The starting design is an antibody Fv that finds no reliable resting place on its target, a sequence from the beta-L-arabinobiosidase HypBA2 of Bifidobacterium longum subsp. longum.

Target: TNVDSASKSTTNVAKDADVTGTTYAEKDTNYPAKNAVDGKTVMESFWGTKGSENKTDTLNIKFKDGKQKIDDIRLYFYQSSSSQTISGYAEPANYKLEYQKDDGTWAPIADQVRTPNYAGANYNRIQFTPVETTTIRVTFTPQAGMAVGVKEIEAYNT

Starting design: VH: QVQLVQSGAEVKKPGASVKVSCKAFGYTFTGHYLHWVRQAPGQGLEWVGWINPNSGDTNYAQKFQGRVTMTRDTSISTAYMELSRLRSDDTAVYYCARVRWGYDSFDIWGQGTMVTVSS VL: DIQMTQSPSSVSASVGDRVTIACRASQSISSYLNWYQQRPGKAPQLLIYAASSLQSGVPSRFSGSGSGTDFTLTINSLQPEDFATYYCQQSYYTPWTFGGGTKLEIK

Here is the predicted structure of the unmutated complex.
Amino acid sequence: TNVDSASKSTTNVAKDADVTGTTYAEKDTNYPAKNAVDGKTVMESFWGTKGSENKTDTLNIKFKDGKQKIDDIRLYFYQSSSSQTISGYAEPANYKLEYQKDDGTWAPIADQVRTPNYAGANYNRIQFTPVETTTIRVTFTPQAGMAVGVKEIEAYNT
Amino acid sequence: QVQLVQSGAEVKKPGASVKVSCKAFGYTFTGHYLHWVRQAPGQGLEWVGWINPNSGDTNYAQKFQGRVTMTRDTSISTAYMELSRLRSDDTAVYYCARVRWGYDSFDIWGQGTMVTVSS
Amino acid sequence: DIQMTQSPSSVSASVGDRVTIACRASQSISSYLNWYQQRPGKAPQLLIYAASSLQSGVPSRFSGSGSGTDFTLTINSLQPEDFATYYCQQSYYTPWTFGGGTKLEIK
């Protein structure tokens, strides 16, 4: 019996989202942006920015089912460890969450409560005043000398 | 109450170093980045850099690279900024400021520390 | 680096007036634009974050607008305590940069 599916009260609307518009999606075919929305958080399935010369990189998430009401985002970062074969990844120094308004412009998500407050090494939960949107994007500033790996981004209406 | 309290004014000679402290009250010190911003007399605000108090990681404006060191002591919720090889144009009020998540704004500022560099 | 240009550099106005201060970024900063008030001899204080959101405790006579590159701060019905210098600041990416400031003088 699969307990994970039976125990959740909300749907992850970011799963299998359209990631077109992501700034470094196609330059590293081993770690493409689609890995951040494939529902896998326990595998080395991540979007990776190693090799990017951009000061920041943006992950763009257009929900497959159109406009959604969300109030809860979960971000899972990949970080390299002594036992990992993939090196040079650490959580970002900063990440910015935005949603697309009906007129096509972007706004920061308001009233964020982050757990932890700064970018946590693996799991991050961001709760906020609900927004209705088709698309979110997250812009990452890497730590000096490191790249950003995103294992998964999830979005819920809780 | 949430606040940042800085050390007192300093008078230094060119070539010396100064270390300014910033003690946090009323919030979880390691949960917010601290930035340092300075203001020369009669001038605008200039960003110096930031420290992540949890990890100790830092990022400095290019202008200060090699002369500034930002540190912290998490046991006493205190951040420090040390500026070396002081010049007369380093005369300024130095502020520490807390970054609020998600909006990336300076929601709490220290009272400022005047550093005067004169020969 | 992102350059922030504020105008005017100073304004002289009377109590009760409406004042508008402009801030322009050299490239798009989305809505990552903050406004600070600095009274003489005091540290800056956050007024507006995310271009248009009022910081807790800030009077409703203050408002912000704009996105992308062009932003404004508006003070409706100017009060004596509003005599200060106002700074815009982008937090889109480092180095975080400030506008040159606008000194508001009350006649």

Structures and outcomes here are computed rather than measured, with each change in binding reflecting how a structure prediction model scores that variant's interface. Binder residues carry H: for the heavy chain or L: for the light chain, and residues without a prefix are the target's. Numbering is sequential along each chain.

## Design 1

What happens when H:S105A in CDR-H3 is paired with L:S53R in CDR-L2?

Prediction: Binding is expected to stay just as poor. Removing a hydroxyl and adding a positive charge leaves the Fv without a dependable pose, so the start remains the running best.

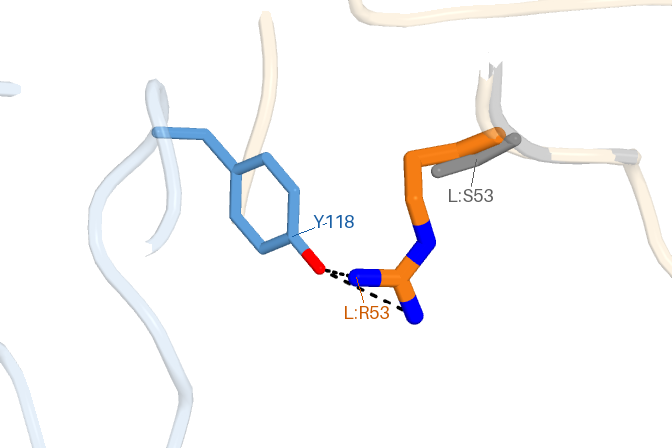
L:S53R near target Tyr118, with the old binder laid onto the new pose, the old side chain gray, the new one orange and the target blue. Dashes in these pictures mark polar contacts in a single prediction; some don't hold up in repeat predictions, and the text doesn't count them.

## Design 2

How does the Fv fare with H:Y33A in CDR-H1 and L:Y92W in CDR-L3?

Prediction: It is far superior by the score and becomes the running best. A defined pose appears, in which the backbone of H:Ala33 hydrogen-bonds to target Tyr118 and L:Trp92 lies against the strand residues Lys96 and Thr139. The broad indole plausibly suits the hydrocarbon stem of lysine, though the two substitutions cannot be credited separately.

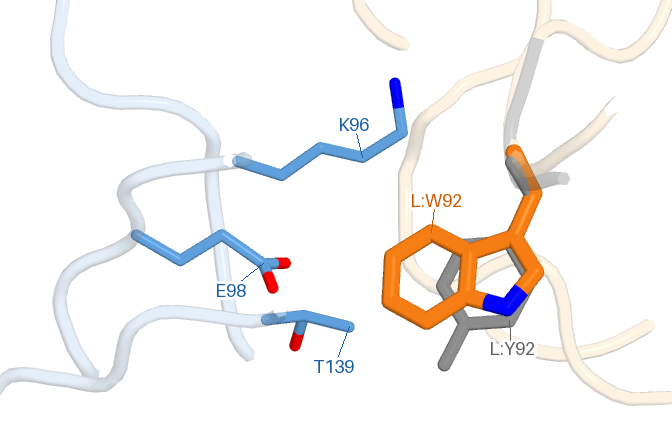
L:Y92W beside target Lys96, Glu98 and Thr139.

## Design 3

What comes of combining H:A33D, H:S105A and L:W92Y?

Prediction: Computed binding is about the same, and design 2 stays the running best. H:Asp33 lacks the backbone bond to Tyr118, and the smaller L:Tyr92 keeps Lys96 but loses Thr139. Position H:105 has no lasting contact before or after. Elsewhere, H:Tyr103 loses its bond to the Asp111 backbone, while H:Trp101 gains packing against Arg114, which may offset the losses.

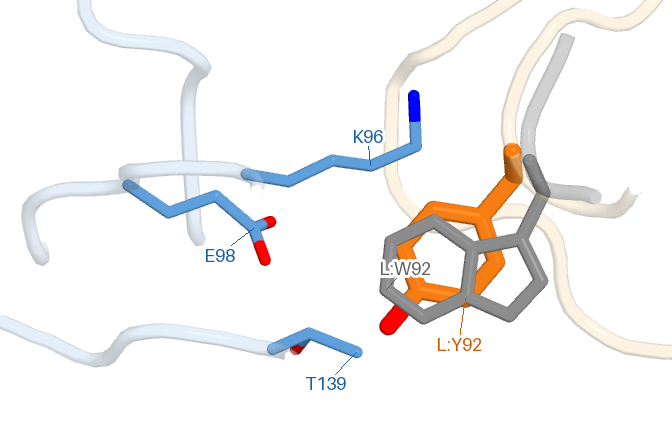
L:W92Y with target Lys96, Glu98 and Thr139.

## Design 4

What if H:A33W accompanies H:S105A and L:W92Y?

Prediction: Modelled binding is far weaker than for design 2, which is retained. The pose becomes uncertain, so the former contacts with Tyr118, Lys96 and Thr139 can no longer be assigned. Added bulk at H:33 is one suspect, but this design cannot separate it from the other changes.

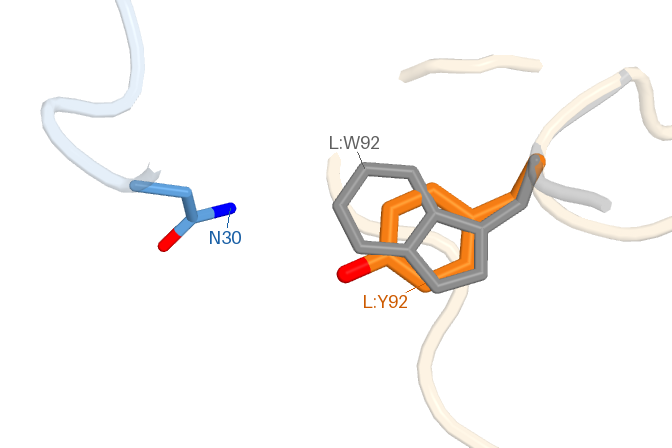
L:W92Y near target Asn30, with the old binder laid onto the new pose.

## Design 5

And what do H:S105A and L:W92Y do by themselves?

Prediction: The pair is far inferior to design 2 by the score and is dropped. The pose is again unreliable, so that loss does not require tryptophan at H:33. Removing the L:Trp92 indole from Lys96 and Thr139 seems the likelier cause, since H:Ser105 has no stable partner. Yet design 3 tolerates the same pair alongside H:Asp33, a rescue the contacts do not clearly explain.

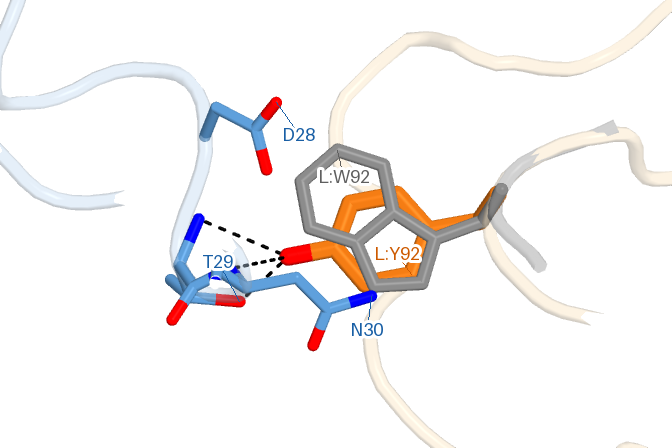
L:W92Y near target Asp28, Thr29 and Asn30, with the old binder overlaid on the new pose.

## Design 6

How do H:N59Y, H:S105A, L:Q27E, L:S53R and L:T94Y act together?

Prediction: Predicted binding is stronger, and all five substitutions enter the running best. None of the replaced residues holds the target consistently. Now H:Tyr59 rests on Ala93 and L:Tyr94 on Asn94 and Thr141, while L:Glu27 grazes Lys55, L:Arg53 grazes Ala110, and H:Ala105 remains unengaged. H:Trp101 also gains Asn117, and L:Tyr93 gains Thr56. The new rings probably help by reaching surface that shorter side chains miss, although neither is tested alone.

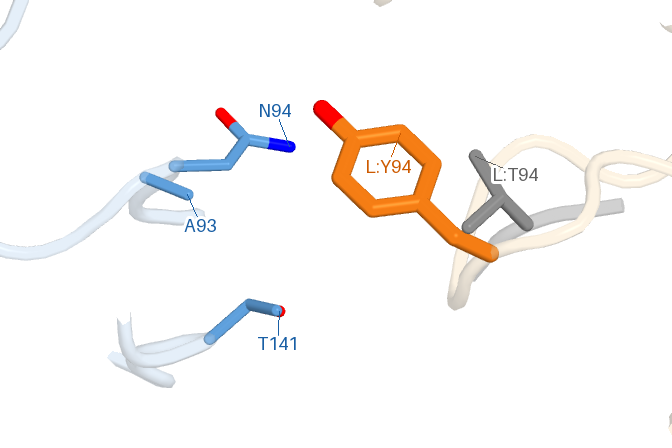
L:T94Y beside target Ala93, Asn94 and Thr141.

## Design 7

What is the effect of H:W101Y, H:Y103I, L:S31E, L:Y32E and L:Y93W?

Prediction: Binding is computed to be far weaker, leaving design 6 in place. Every replaced residue has a role there. H:Trp101 covers Asn117 and Tyr118, and H:Tyr103 meets Ala110 and bonds to the Asp111 backbone. L:Ser31 bonds to the Trp106 backbone and touches Pro108, L:Tyr32 spans Lys96, Glu98 and Pro108, and L:Tyr93 lies against Lys55, Thr56 and Thr141. Afterward, no trustworthy pose remains. Lost aromatic packing and new negative charge near Glu98 are both plausible causes.

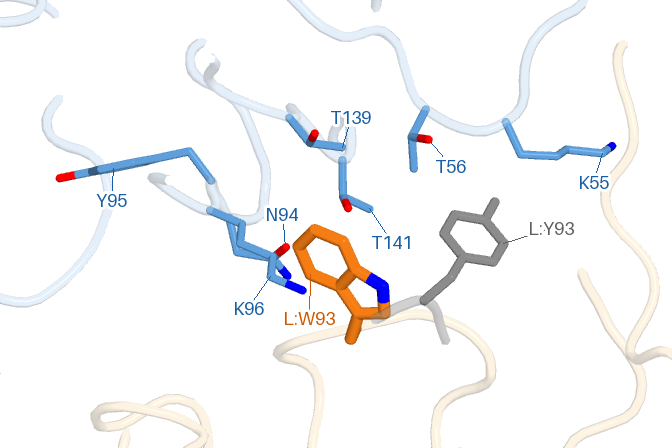
L:Y93W among target residues including Lys55, Thr56, Lys96 and Thr141.

## Design 8

Where do H:A33S, H:D57N, H:Y59N, L:Y93T and L:W96Y lead?

Prediction: This set is superior by the score and becomes the running best. L:Tyr96 hydrogen-bonds to Asn94, where the tryptophan has no regular contact, and H:Asn57 newly brushes Glu91 and Gln143. L:Thr93 only skims Lys55 and Thr56. Positions H:33 and H:59 let go of Tyr118 and Ala93, but H:Asn54 now bonds to the former and H:Trp50 covers the latter. H:Tyr103 trades Ala110 packing for a bond to the Ile109 backbone, and L:Ser31 loses its Trp106 bond. The new polar contacts may outweigh what is surrendered.

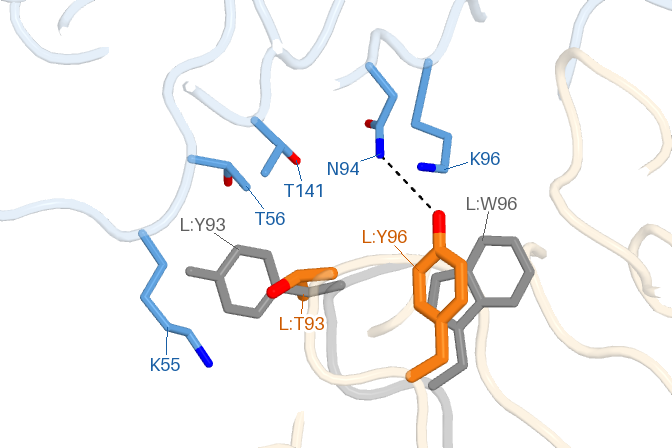
L:Y93T and L:W96Y with target Lys55, Thr56, Asn94, Lys96 and Thr141.

## Design 9

What follows from H:R100Y and H:W101Y in CDR-H3?

Prediction: Expected binding hardly moves, so design 8 stands. Neither residue at H:100 engages the target steadily. H:Tyr101 gives up the tryptophan's packing on Tyr118 but keeps Asn117 and bonds to its backbone. H:Thr30, H:Asn52 and H:Asn54 also gain bonds to Asn117, while H:Gly31 loses one, H:Asn54 loses its Tyr118 bond and H:Trp50 leaves Ala93. This looks like an even exchange.

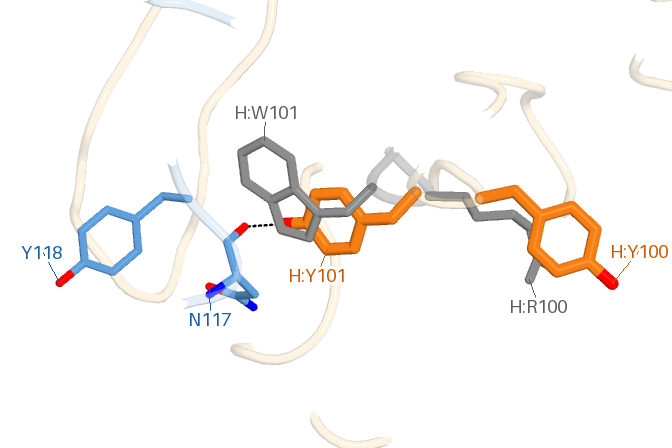
H:W101Y and H:R100Y with target Asn117 and Tyr118.

## Design 10

What does H:S33A do alone?

Prediction: It is about level with design 8 by the score and is not kept. Neither serine nor alanine holds the target here, suggesting that the hydroxyl matters little. The L:Tyr94 backbone gains a bond to Lys55 as H:Asn54 loses its bond to Tyr118.

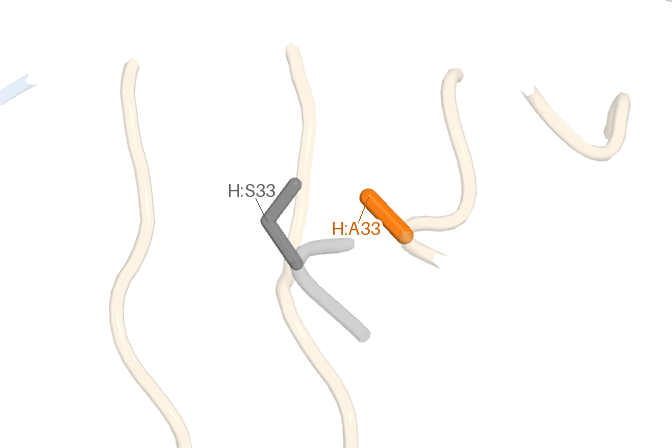
H:S33A, with no target residue close enough to draw.

## Design 11

How does H:S33A perform with H:N52Y and H:R100Y?

Prediction: Modelled binding is weaker, and design 8 remains the running best. H:Tyr52 presses against Tyr118, which the asparagine only brushes, but H:Asn54 loses its own packing there. H:Tyr100 just reaches Gln112, H:Ala33 stays unengaged, and L:Tyr32 gains a bond to the Leu97 backbone. The ring at H:52 may displace a useful neighbor, though it is not tested separately.

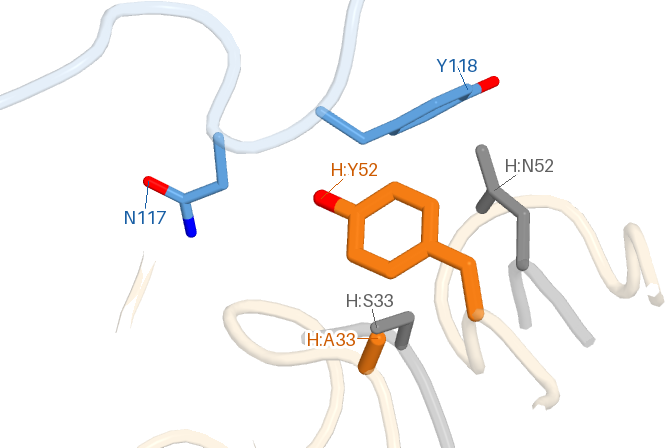
H:N52Y and H:S33A with target Asn117 and Tyr118.

## Design 12

What about H:S33A and H:R100Y with L:S28E?

Prediction: Predicted binding is slightly stronger, and all three are carried forward. None of these positions has a persistent contact before or after. The L:Tyr94 backbone gains its bond to Lys55, but that also happens without benefit in design 10, so the contacts leave this small gain unexplained.

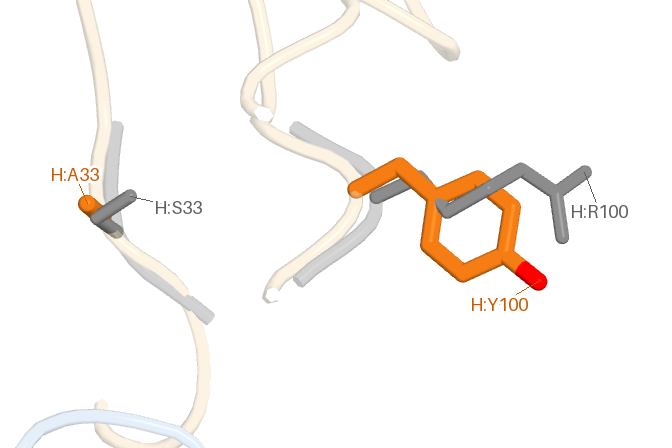
H:R100Y and H:S33A, with no target residue near enough to show.

## Design 13

What results from the reversion L:E28S plus L:A50Y?

Prediction: The result is far inferior by the score, so design 12 is retained. Position L:28 still has no firm contact. L:Tyr50 sits on Pro108, which alanine only grazes, and bonds to the Ile109 backbone, while H:Tyr103 loses its bond to that same residue. L:Tyr94 loses its bonds to Lys55 and Asn94, although H:Asp104 and L:Tyr96 pick up Asn94. The new ring may compete with H:Tyr103 and shift the light chain, but the reversion could contribute too.

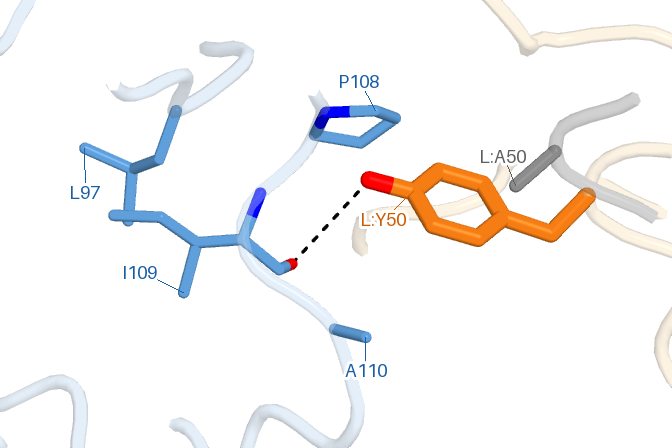
L:A50Y beside target Leu97, Pro108, Ile109 and Ala110.

## Design 14

How does the interface respond to H:G102A?

Prediction: Computed binding is essentially unchanged, and design 12 stays. Glycine lightly touches Lys96, Gln112 and Arg114, whereas alanine, with its added methyl, settles against Gln112. H:Trp101 and H:Asp104 gain bonds to Asn94, but L:Tyr94 loses its own and H:Asn54 loses its bond to Tyr118. The changes appear to cancel.

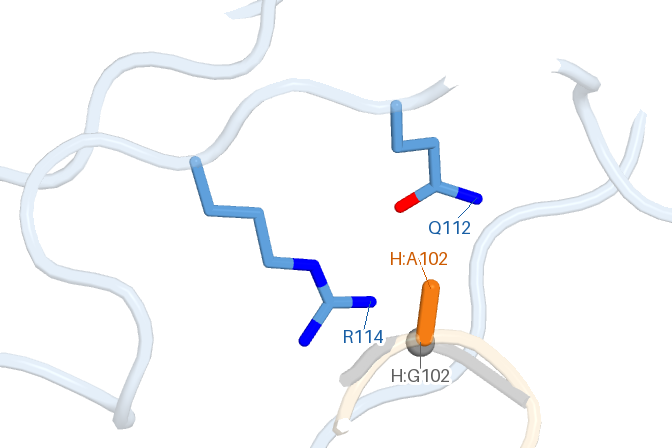
H:G102A beside target Gln112 and Arg114.

## Design 15

What happens when H:A33W and H:W101H join H:G102A?

Prediction: The trio is slightly superior by the score and becomes the running best. Unlike alanine, H:Trp33 reaches Ala93 and Tyr118, while H:Trp50 and H:Asn54 lose their contacts there. The smaller H:His101 still covers Asn117 and Tyr118, and H:Ala102 fits against Gln112 and Arg114 more closely than glycine. New hydrogen bonds link the H:Thr30 backbone to Tyr118 and H:Tyr103 to the Gln112 backbone. Shrinking H:101 may make room for H:Trp33; design 4 lacks both that change and L:Trp92.

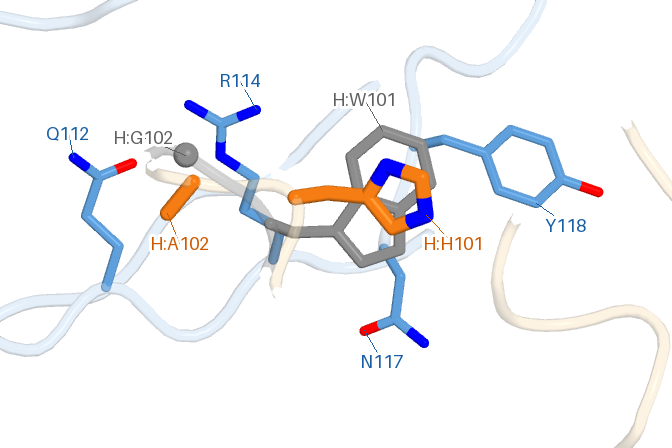
H:W101H and H:G102A with target Gln112, Arg114, Asn117 and Tyr118.

## Design 16

What do H:N57Y and H:A102E bring?

Prediction: Binding is predicted to be far weaker, and neither is kept. Beforehand, H:Asn57 skims Gln143 and H:Ala102 nestles against Gln112 and Arg114; afterward, the Fv cannot be placed reliably. Glutamate might seem a partner for Arg114, but it may be too large or too costly to bury where glycine and alanine fit. The tyrosine could also be responsible.

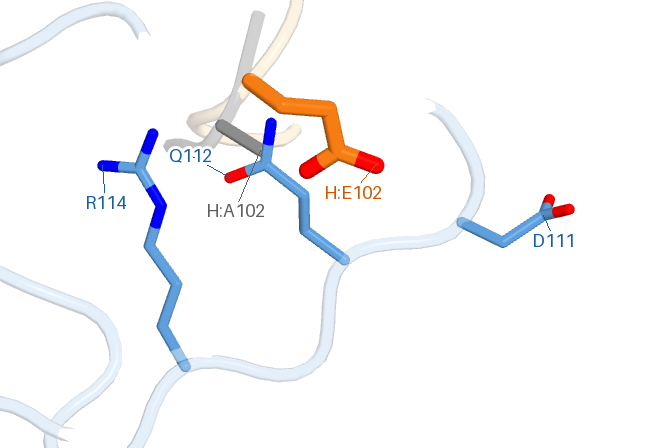
H:A102E with target Asp111, Gln112 and Arg114.

## What the target asks of a binder

Design 15 is the overall best, with a confidently modelled interface and far stronger predicted binding than the start.

Final design: VH: QVQLVQSGAEVKKPGASVKVSCKAFGYTFTGHWLHWVRQAPGQGLEWVGWINPNSGNTNYAQKFQGRVTMTRDTSISTAYMELSRLRSDDTAVYYCARVYHAYDAFDIWGQGTMVTVSS VL: DIQMTQSPSSVSASVGDRVTIACRASEEISSYLNWYQQRPGKAPQLLIYAASRLQSGVPSRFSGSGSGTDFTLTINSLQPEDFATYYCQQSWTYPYTFGGGTKLEIK

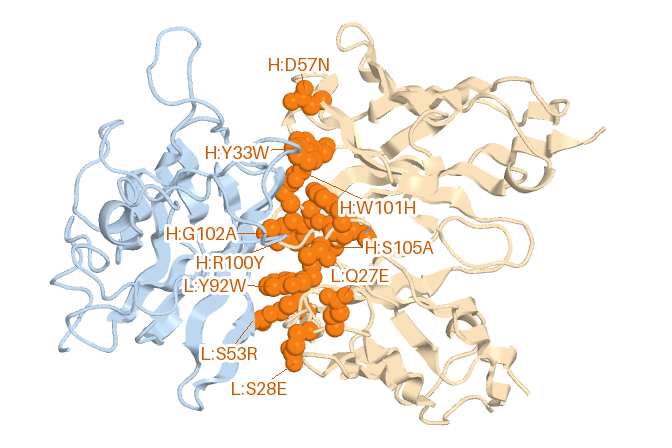
The whole final complex, with the target pale blue, the binder pale orange and side chains that differ from the start as orange spheres.

The predictions favor light-chain aromatics across the target's strands: L:Trp92 on Lys96 and Thr139, L:Tyr94 on Thr141 with a hydrogen bond to Asn94, and L:Tyr32 over Lys96, Glu98 and Pro108. Serines complete this patch, with L:Ser30 bonding to Glu98, L:Ser31 touching Pro108 and the L:Ser91 backbone bonding to Lys96.

Along the target's loop, they favor H:Tyr103 bonding to the backbones of Ile109, Asp111 and Gln112, a small residue at H:102, and a ring at H:101, where tryptophan, tyrosine and histidine all appear workable. The H:Gly31 and H:Thr30 backbones hold Asn117 and Tyr118. Position H:33 depends on its surroundings, accepting small residues or, alongside H:His101 and H:Ala102, a tryptophan.

The predictions disfavor designs with glutamate at L:31, L:32 or H:102, tyrosine at L:50 or H:52, or several contacting aromatics replaced at once, though each warning rests on combined substitutions. Added bulk seems most useful where it reaches uncovered surface, and riskier where a neighbor already serves the same target residue.